Engineer: The target is dihydroanticapsin dehydrogenase: MKRLKEKVALVTGAASGIGYATAVSMWKEGAKIIALDVNESELGKLKTSLSDRITAICCDVGKSEQVASAVNAGVMEYEGLHIICNCAGIAKAEPFLEMTNENWERTVAVNMSSVYYVCQSGIPYMKQSGGGSIINCGSIASVVAETDLAAYCASKAGVLALTKVIAIEHAKDKIRANCICPGMTDTPMAEPYYEAYGGKAAYMEEITDWQPLGLGRPEQIASIAVFLASEDSGMMTGSAVMADGGFTAM

The starting binder is: RRRRSLFRRNGLSRRTRFRVFTILGIHFNTDGFGEDNPNDPNATPEEREARRARRRARLRRLLRRILRPVSDDDFDDWFDRLMDAADAAQ

Folding the sequences together gives this model.
């Protein structure tokens, strides 16, 4: 049974990673997809792969005017908006005293300000559509810290805070907002890690030491996003949903 | 005698090993942004190669600082093998 049939879902960061898996998973559940990303080439591949019920719009979510234009165009295409998935994110590791203002400003813009821009533009359309669900991609960094990632951690903590504000302010509009907090996620390039740790066995031991269930897969995070978009999560709003393999439970 | 990485259990805290894991993940699994993106389709091949070289140099400096290796040569050999493994995996 299609859980998101007739729903219009806007997904940022849709050309790769969790955003890509989320766009595909929601499309498979019957949703119409408004896919946003800066990578026009990879976005084109996604559109071709799904072929129907998708509109792809090149958009830098760190730029408020581009977001407003893209949200409007996507909503006009499908005449509604029910689901927002804010999955765009970047990271650049720099020791705190060597961090550049460029890193700080760009990371904050893409990871946190974009959630504000997308939701501010999208919520009026969601209200007109009878409500819906906002799913924001946080991180374990929304609730714990990591060295060399000050802008990333600050931005992801801010995403959780924004999620809570939107949740309590727009519950009256039948809009729920939740934040998925993934841990370390599988990568197609495992070989460098094997070399760095001195072999596959050593690498796997390190992963389990930090994250008891091992590495997550983007599709596992996307499955949670589908659940949060569906009626099955109707009592969830303002939540930090840890999908971190046990990382933060220790 | 077994081959050992610079951060296999010899004096590296769990936290330091996690820092390294995270930094490698960012380097190998994201393109970076702005002038750090070596796969920018608007960049010339020469610009892409220069960006790759800068990203590699920055990663080397960051890891050397975190790992604080006793031998610069052992660290550089390890780092070059790491990068070779990444290139081979493409």
């Amino acid at each position: 049974m299609k859980r998101l049939k007739e729903k219009v879902a806007l997904v940022t960061g849709a050309a790769s990673g969790i955003g890509y898996a989320t766009a595909v998973s929601m499309w498979k559940e019957g949703a119409k997809i408004i896919a946003l990303d800066v990578n026009e080439s990879e976005l084109g591949k996604l559109k071709t792969s799904l072929s129907d019920r998708i509109t792809a719009i090149c958009c830098d979510v760190g730029k408020s005017e581009q977001v407003a234009s893209a949200v409007n165009a996507g909503v006009m295409e499908y005449e509604g908006l029910h689901i927002i998935c804010n999955c765009a994110g970047i990271a650049k590791a720099e020791p705190f005293l060597e961090m550049t203002n460029e890193n700080w400003e760009r990371t904050v813009a893409v990871n946190m300000s974009s959630v504000y821009y997308v939701c501010q533009s999208g919520i009026p359309y969601m209200k007109q559509s009878g409500g819906g669900s906002i799913i924001n991609c946080g991180s374990i960094a929304s609730v714990v810290a990591e060295t060399d990632l000050a802008a990333y951690c600050a931005s992801k903590a801010g995403v959780l805070a924004l999620t809570k504000v939107i949740a309590i302010e727009h519950a009256k509009d039948k809009i729920r907002a939740n934040c998925i907090c993934p841990g370390m996620t599988d990568t197609p390039m495992a070989e460098p890690y094997y070399e760095a740790y001195g072999g596959k066995a050593a690498y796997m031991e390190e992963i389990t030491d930090w994250q008891p269930l091992g590495l997550g897969r983007p599709e596992q995070i996307a499955s949670i996003a589908v659940f949060l978009a569906s009626e099955d999560s109707g009592m969830m709003t303002g939540s930090a949903v840890m999908a971190d393999g046990g990382f933060t439970a220790m | 005698r077994r081959r050992r990485s610079l951060f296999r259990r010899n004096g590296l805290s769990r936290r330091t090993r996690f820092r390294v894991f995270t930094i490698l993940g960012i380097h190998f699994n994201t393109d970076g942004f702005g002038e750090d993106n070596p796969n920018d389709p608007n960049a010339t091949p020469e610009e892409r190669e220069a960006r790759r070289a800068r990203r590699r140099a920055r990663l080397r400096r960051l890891l050397r600082r975190i790992l604080r290796p006793v031998s610069d040569d052992d660290f550089d050999d390890w780092f070059d093998r790491l990068m070779d493994a990444a290139d081979a995996a493409q």

Analyst: Every structure and change in binding described here is predicted, not measured.

Engineer: Is L24M likely to make the binder stickier toward the target?

Analyst: No, likely less sticky. L24, in helix 2, rests against the target's Y193, and with methionine the binder cannot be placed reliably. Branched leucine may fit that ring better than a more flexible chain.

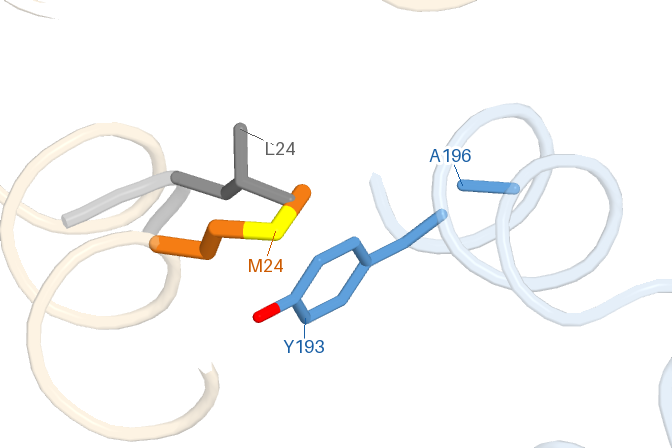
L24M near target Y193 and A196, with the old side chain gray, the new one orange and target residues blue. The close-ups each come from a single predicted structure, whose polar contacts are dashed; the text follows the consensus of the predictions, so the two can differ.

Engineer: What is your verdict on R81I: a help, a hindrance, or neither?

Analyst: Neither, really, as predicted. R81, in helix 4, forms a salt bridge with the target's E195, which isoleucine only grazes. That bridge seems dispensable here, and the starting binder remains the best design so far.

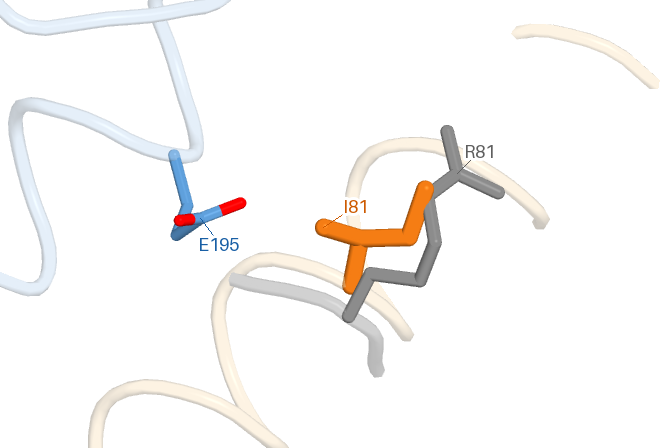
R81I beside target E195.

Engineer: Is R15L with R81N an upgrade?

Analyst: No, a predicted downgrade, with no dependable binding arrangement. R15, in helix 2, has no lasting target contact, and losing R81's bridge is tolerated with isoleucine, so the contacts don't explain this result.

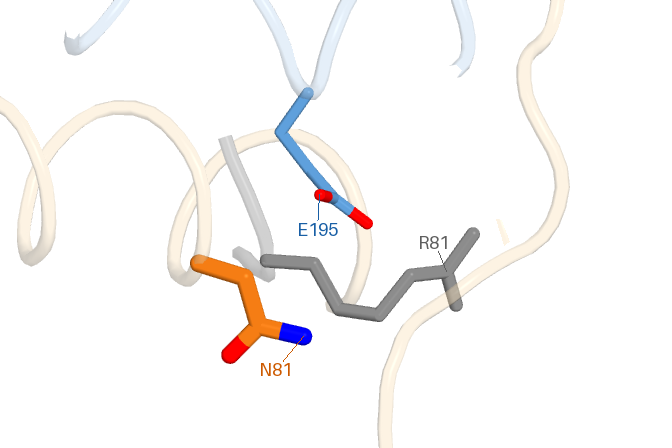
R81N beside target E195.

Engineer: Would you expect I26A to destabilise the complex?

Analyst: No, the complex is likely stabilised, and greatly. I26, in helix 2, touches the target's A91 and L149, while alanine keeps only A91. However, binder T30 now meets target I90 and hydrogen-bonds to A91's backbone, and binder R58 leans on target K92. Less bulk probably lets this region settle against the target's loop, outweighing contacts lost elsewhere. I26A is carried forward.

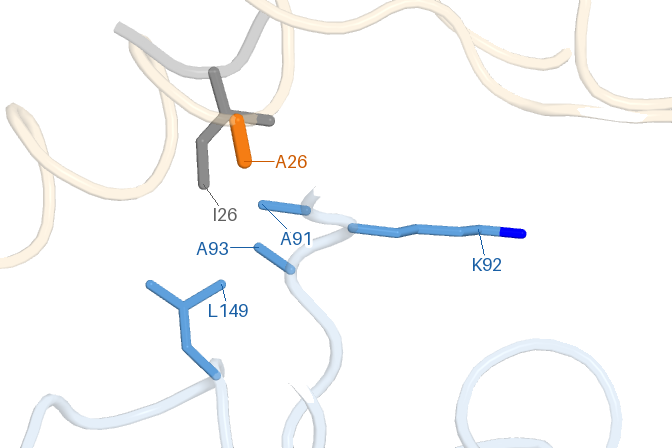
I26A among target A91, K92, A93 and L149.

Engineer: Tell me what F7L does to affinity.

Analyst: It leaves predicted affinity about unchanged. F7, in helix 1, lies against the target's A196 and Y197. Leucine retains Y197, which may be enough, but the mutation is not kept.

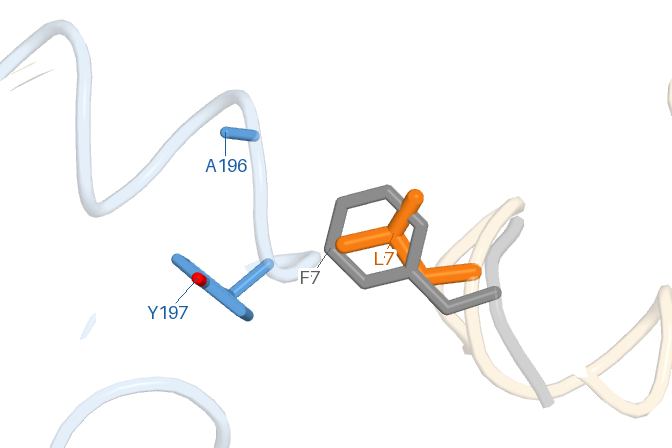
F7L beside target A196 and Y197.

Engineer: Are A26E and Q90M likely to make the binder stickier?

Analyst: No, likely less sticky. Glutamate shifts from the target's A91 to K92, and binder T30 loses its hold on I90 and A91. The binder's last residue touches target M189 either way. This fits a need for a small residue at 26, though neither mutation is tested alone.

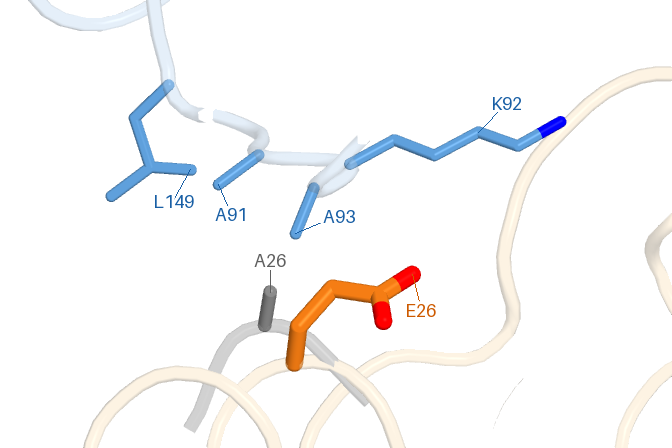
A26E among target A91, K92, A93 and L149.

Engineer: Is F18W with A85S a help, a hindrance, or neither?

Analyst: A predicted hindrance. F18, in helix 2, nestles among the target's E146, M184, W210 and F247, and tryptophan keeps those partners. Serine, in helix 4, adds a hydrogen bond to the backbone of target E191. Binder R19 stops packing against target T147, but the contacts offer no clear explanation.

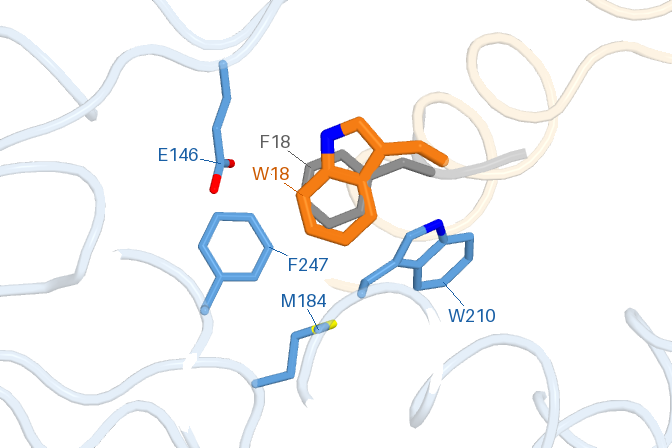
F18W among target E146, M184, W210 and F247.

Engineer: Is T30S with L82V an upgrade?

Analyst: Yes, a predicted upgrade. In helix 4, L82 only skims the target's P192, E195 and A196, whereas valine sits against them. Serine loosens the binder loop's contact with target I90 and A91, while binder R17 regains a salt bridge to target D209. The shorter valine may seat its helix better, but the credit belongs to the pair. Both join I26A.

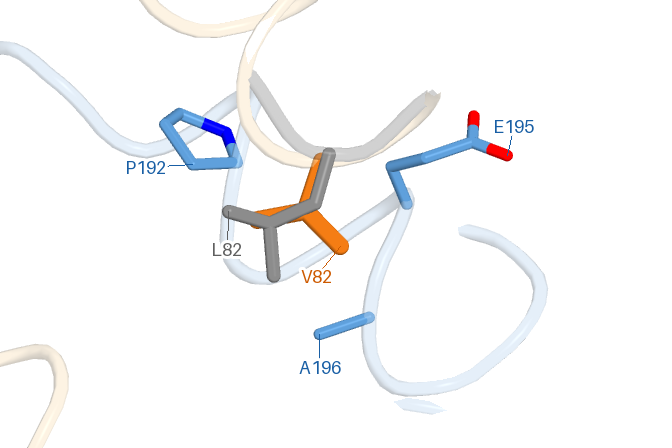
L82V beside target P192, E195 and A196.

Engineer: Would you expect L12P with F18H to destabilise the complex?

Analyst: Yes, it is likely destabilised. Loop position 12 makes no lasting target contact either way. Histidine hydrogen-bonds to the target's E146 and keeps W210 and F247, but loses M184. A polar ring may suit this largely hydrophobic pocket poorly, though proline could also distort the loop.

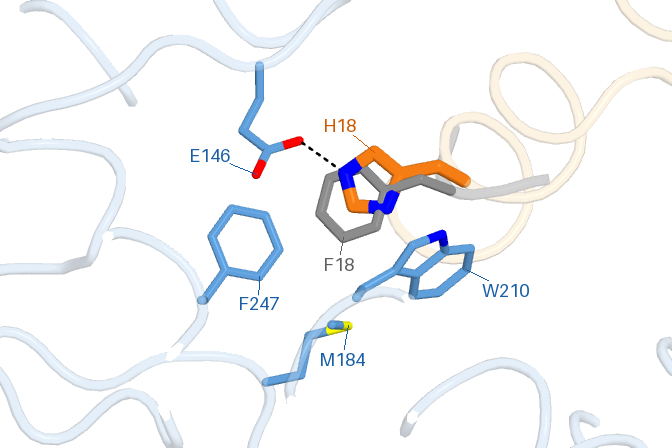
F18H among target E146, M184, W210 and F247.

Engineer: Tell me what F18V with V82S does to affinity.

Analyst: It lowers predicted affinity sharply, and the mutant has no trustworthy placement. Valine probably cannot fill F18's pocket, and serine offers less nonpolar surface to the target's P192 and A196, so both patches may weaken together.

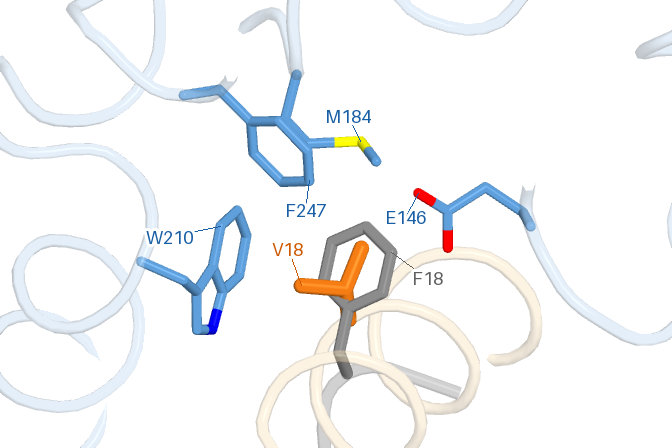
F18V with target E146, M184, W210 and F247.

Engineer: Are F21H and I23K likely to make the binder stickier?

Analyst: Yes, likely stickier. Both sit in helix 2. Histidine keeps phenylalanine's contacts with the target's M184, Y193, Y203, I207 and W210, adding packing against Y197 and a hydrogen bond to Y203. I23 hardly reaches the target, whereas lysine forms salt bridges with its E146 and D148 and hydrogen-bonds to T147, although binder R19 loses its own bridge to D148. Either mutation could drive the gain by satisfying polar partners, and both enter the best design so far.

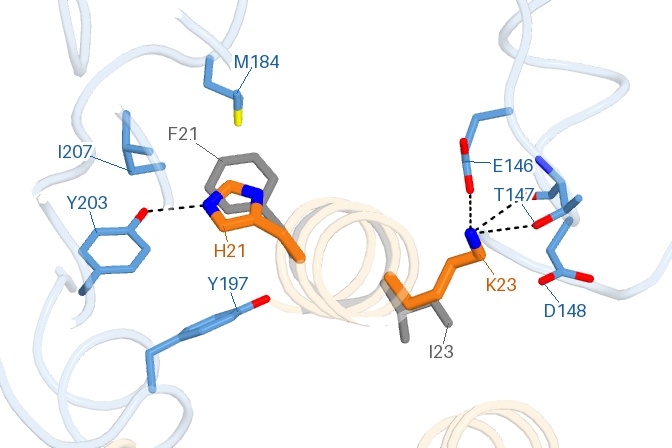
F21H and I23K among target E146, T147, D148, M184, Y197, Y203 and I207.

Engineer: What is your verdict on S5Y with T22I?

Analyst: A large predicted hindrance. Loop residue S5 touches the target's Y197, a contact tyrosine loses. In helix 2, isoleucine keeps threonine's contact with target E146 and adds L149. Tyrosine may be too bulky, or isoleucine may bury E146's charge without offering a hydroxyl.

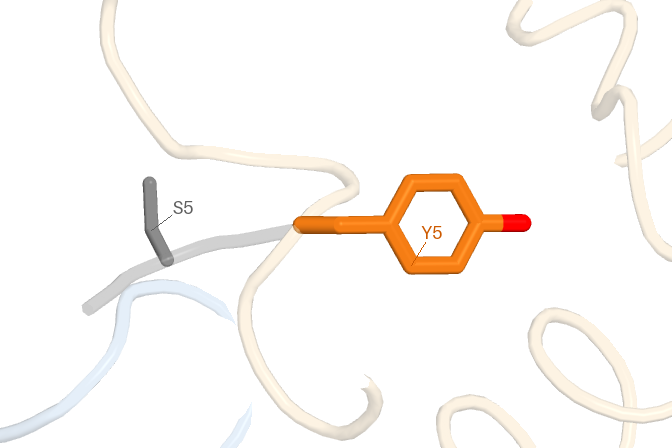
S5Y, with the old binder laid onto the new pose and no target residue close enough to draw.

Engineer: Is F7W with W78M an upgrade?

Analyst: No, a predicted downgrade. W78, in helix 4, hydrogen-bonds to the backbone of the target's A196. Methionine's side chain cannot, and the new W7 takes over that bond. Meanwhile, binder H21 loses target I207 and binder F28 loses target Y193, suggesting that the exchange disturbs how helix 2 sits.

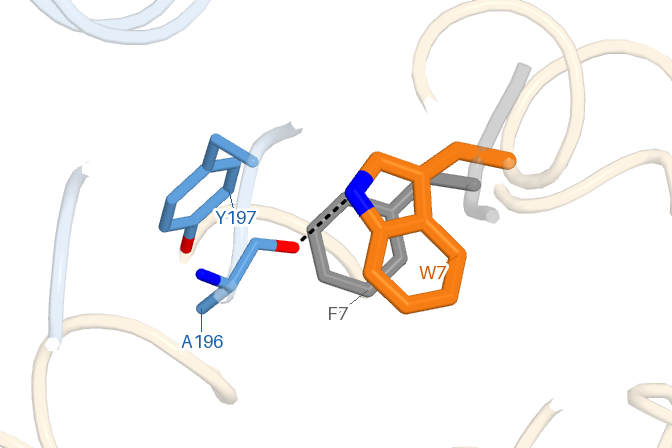
F7W beside target A196 and Y197.

Engineer: Would you expect F18R to destabilise the complex?

Analyst: Yes, it is likely destabilised severely. Arginine still reaches the target's W210 and F247 but loses E146 and M184, and the backbones of binder R17 and H21 lose their hydrogen bonds to target Y197. This mutant isolates position 18, and suggests that a flexible, charged chain replaces the nonpolar ring poorly, even with a glutamate nearby.

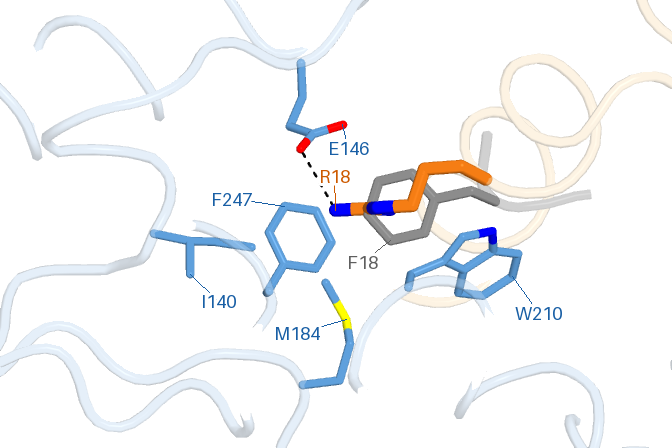
F18R among target I140, E146, M184, W210 and F247.

Engineer: Tell me what F28L with R81F does to affinity.

Analyst: It lowers predicted affinity. F28, in helix 2, covers the target's M189, P192 and Y193, and leucine misses M189. F81 still touches target E195, without the salt bridge. Since that bridge seems dispensable in R81I, reduced coverage at 28 is a plausible cause, though unproven.

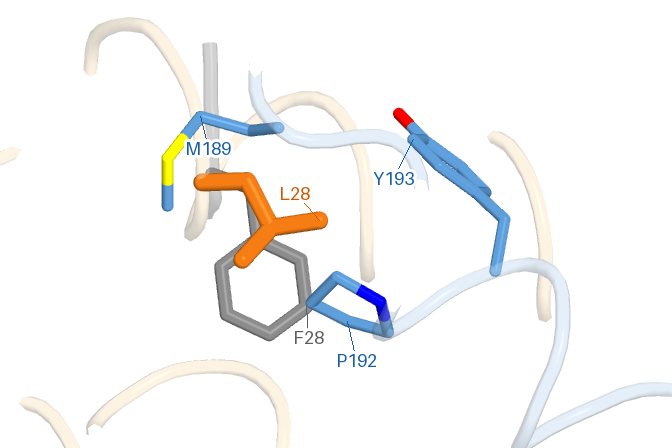
F28L beside target M189, P192 and Y193.

Engineer: Are L62P and R65H likely to make the binder stickier?

Analyst: No, likely far less sticky. In helix 3, L62 lies against the target's A93, P95 and D148, and R65 pairs with its E98. Neither replacement holds a contact, and binder K23 loses its hydrogen bonds to target T147. Proline, lacking a backbone amide hydrogen, may also break the helix.

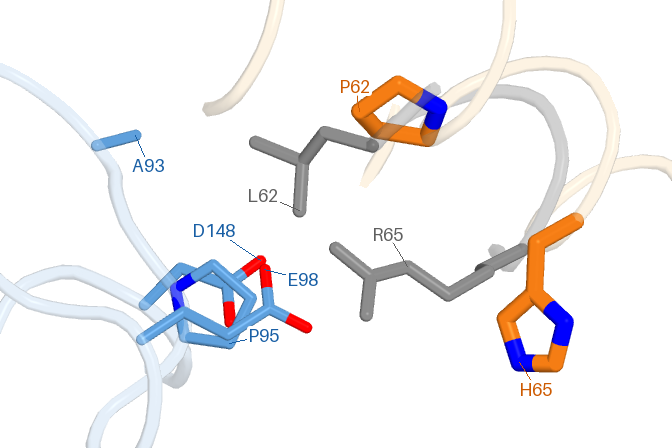
L62P and R65H near target A93, P95, E98 and D148.

Engineer: Is F28P a help, a hindrance, or neither?

Analyst: A large predicted hindrance, leaving no credible bound arrangement. Proline removes the ring that covers the target's M189, P192 and Y193, and probably distorts helix 2 as well.

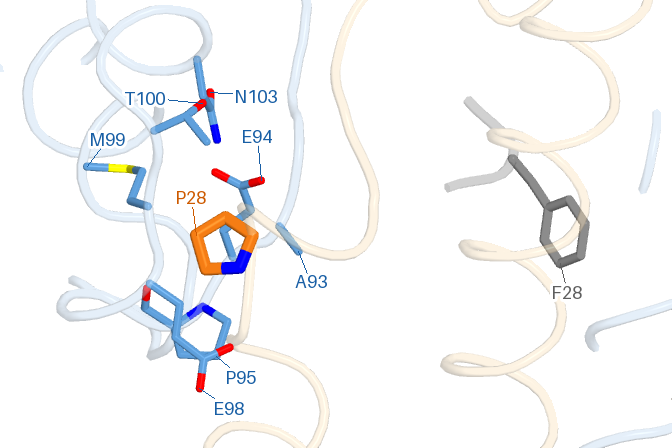
F28P, laid onto the earlier design's pose, with target A93, E94, P95, E98, M99, T100 and N103.

Engineer: Which design comes out best overall?

Analyst: The one carrying F21H, I23K, I26A, T30S and L82V. It is predicted to bind far better than the start, with a confidently modelled interface.

Its sequence is: RRRRSLFRRNGLSRRTRFRVHTKLGAHFNSDGFGEDNPNDPNATPEEREARRARRRARLRRLLRRILRPVSDDDFDDWFDRVMDAADAAQ

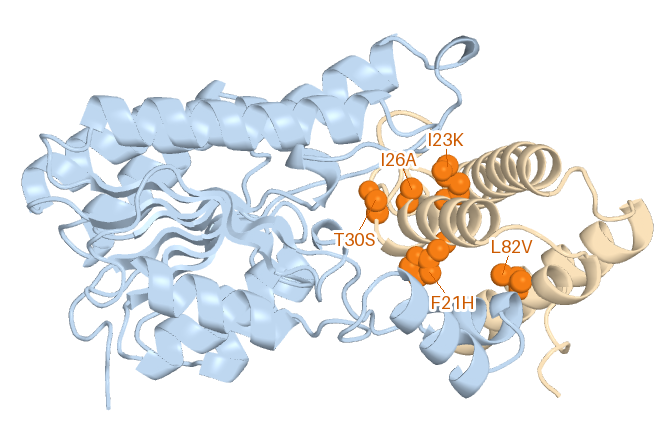
The whole final complex, with the target pale blue, the binder pale orange and side chains that differ from the start as orange spheres.

Engineer: What does this target want from a binder?

Analyst: The predictions favor an interface centred on helix 2. They prefer phenylalanine at 18 against the target's M184, W210 and F247, and a small alanine at 26 beside its A91. Binder L24 and F28 supply hydrophobic cover around target Y193. As a pair, a hydrogen-bonding ring at 21 near target Y203 and lysine at 23 facing the acidic E146 and D148 are favored too.

Around that core, they favor valine at 82 against target P192 and A196, together with serine at 30, and keeping binder L62 and R65 against target P95 and E98. Binder positions 7 and 81 tolerate leucine and isoleucine respectively. The predictions argue against replacing F18, bulk at 26, methionine at 24 and proline in the contacting helices, and against combining S5Y with T22I or F7W with W78M.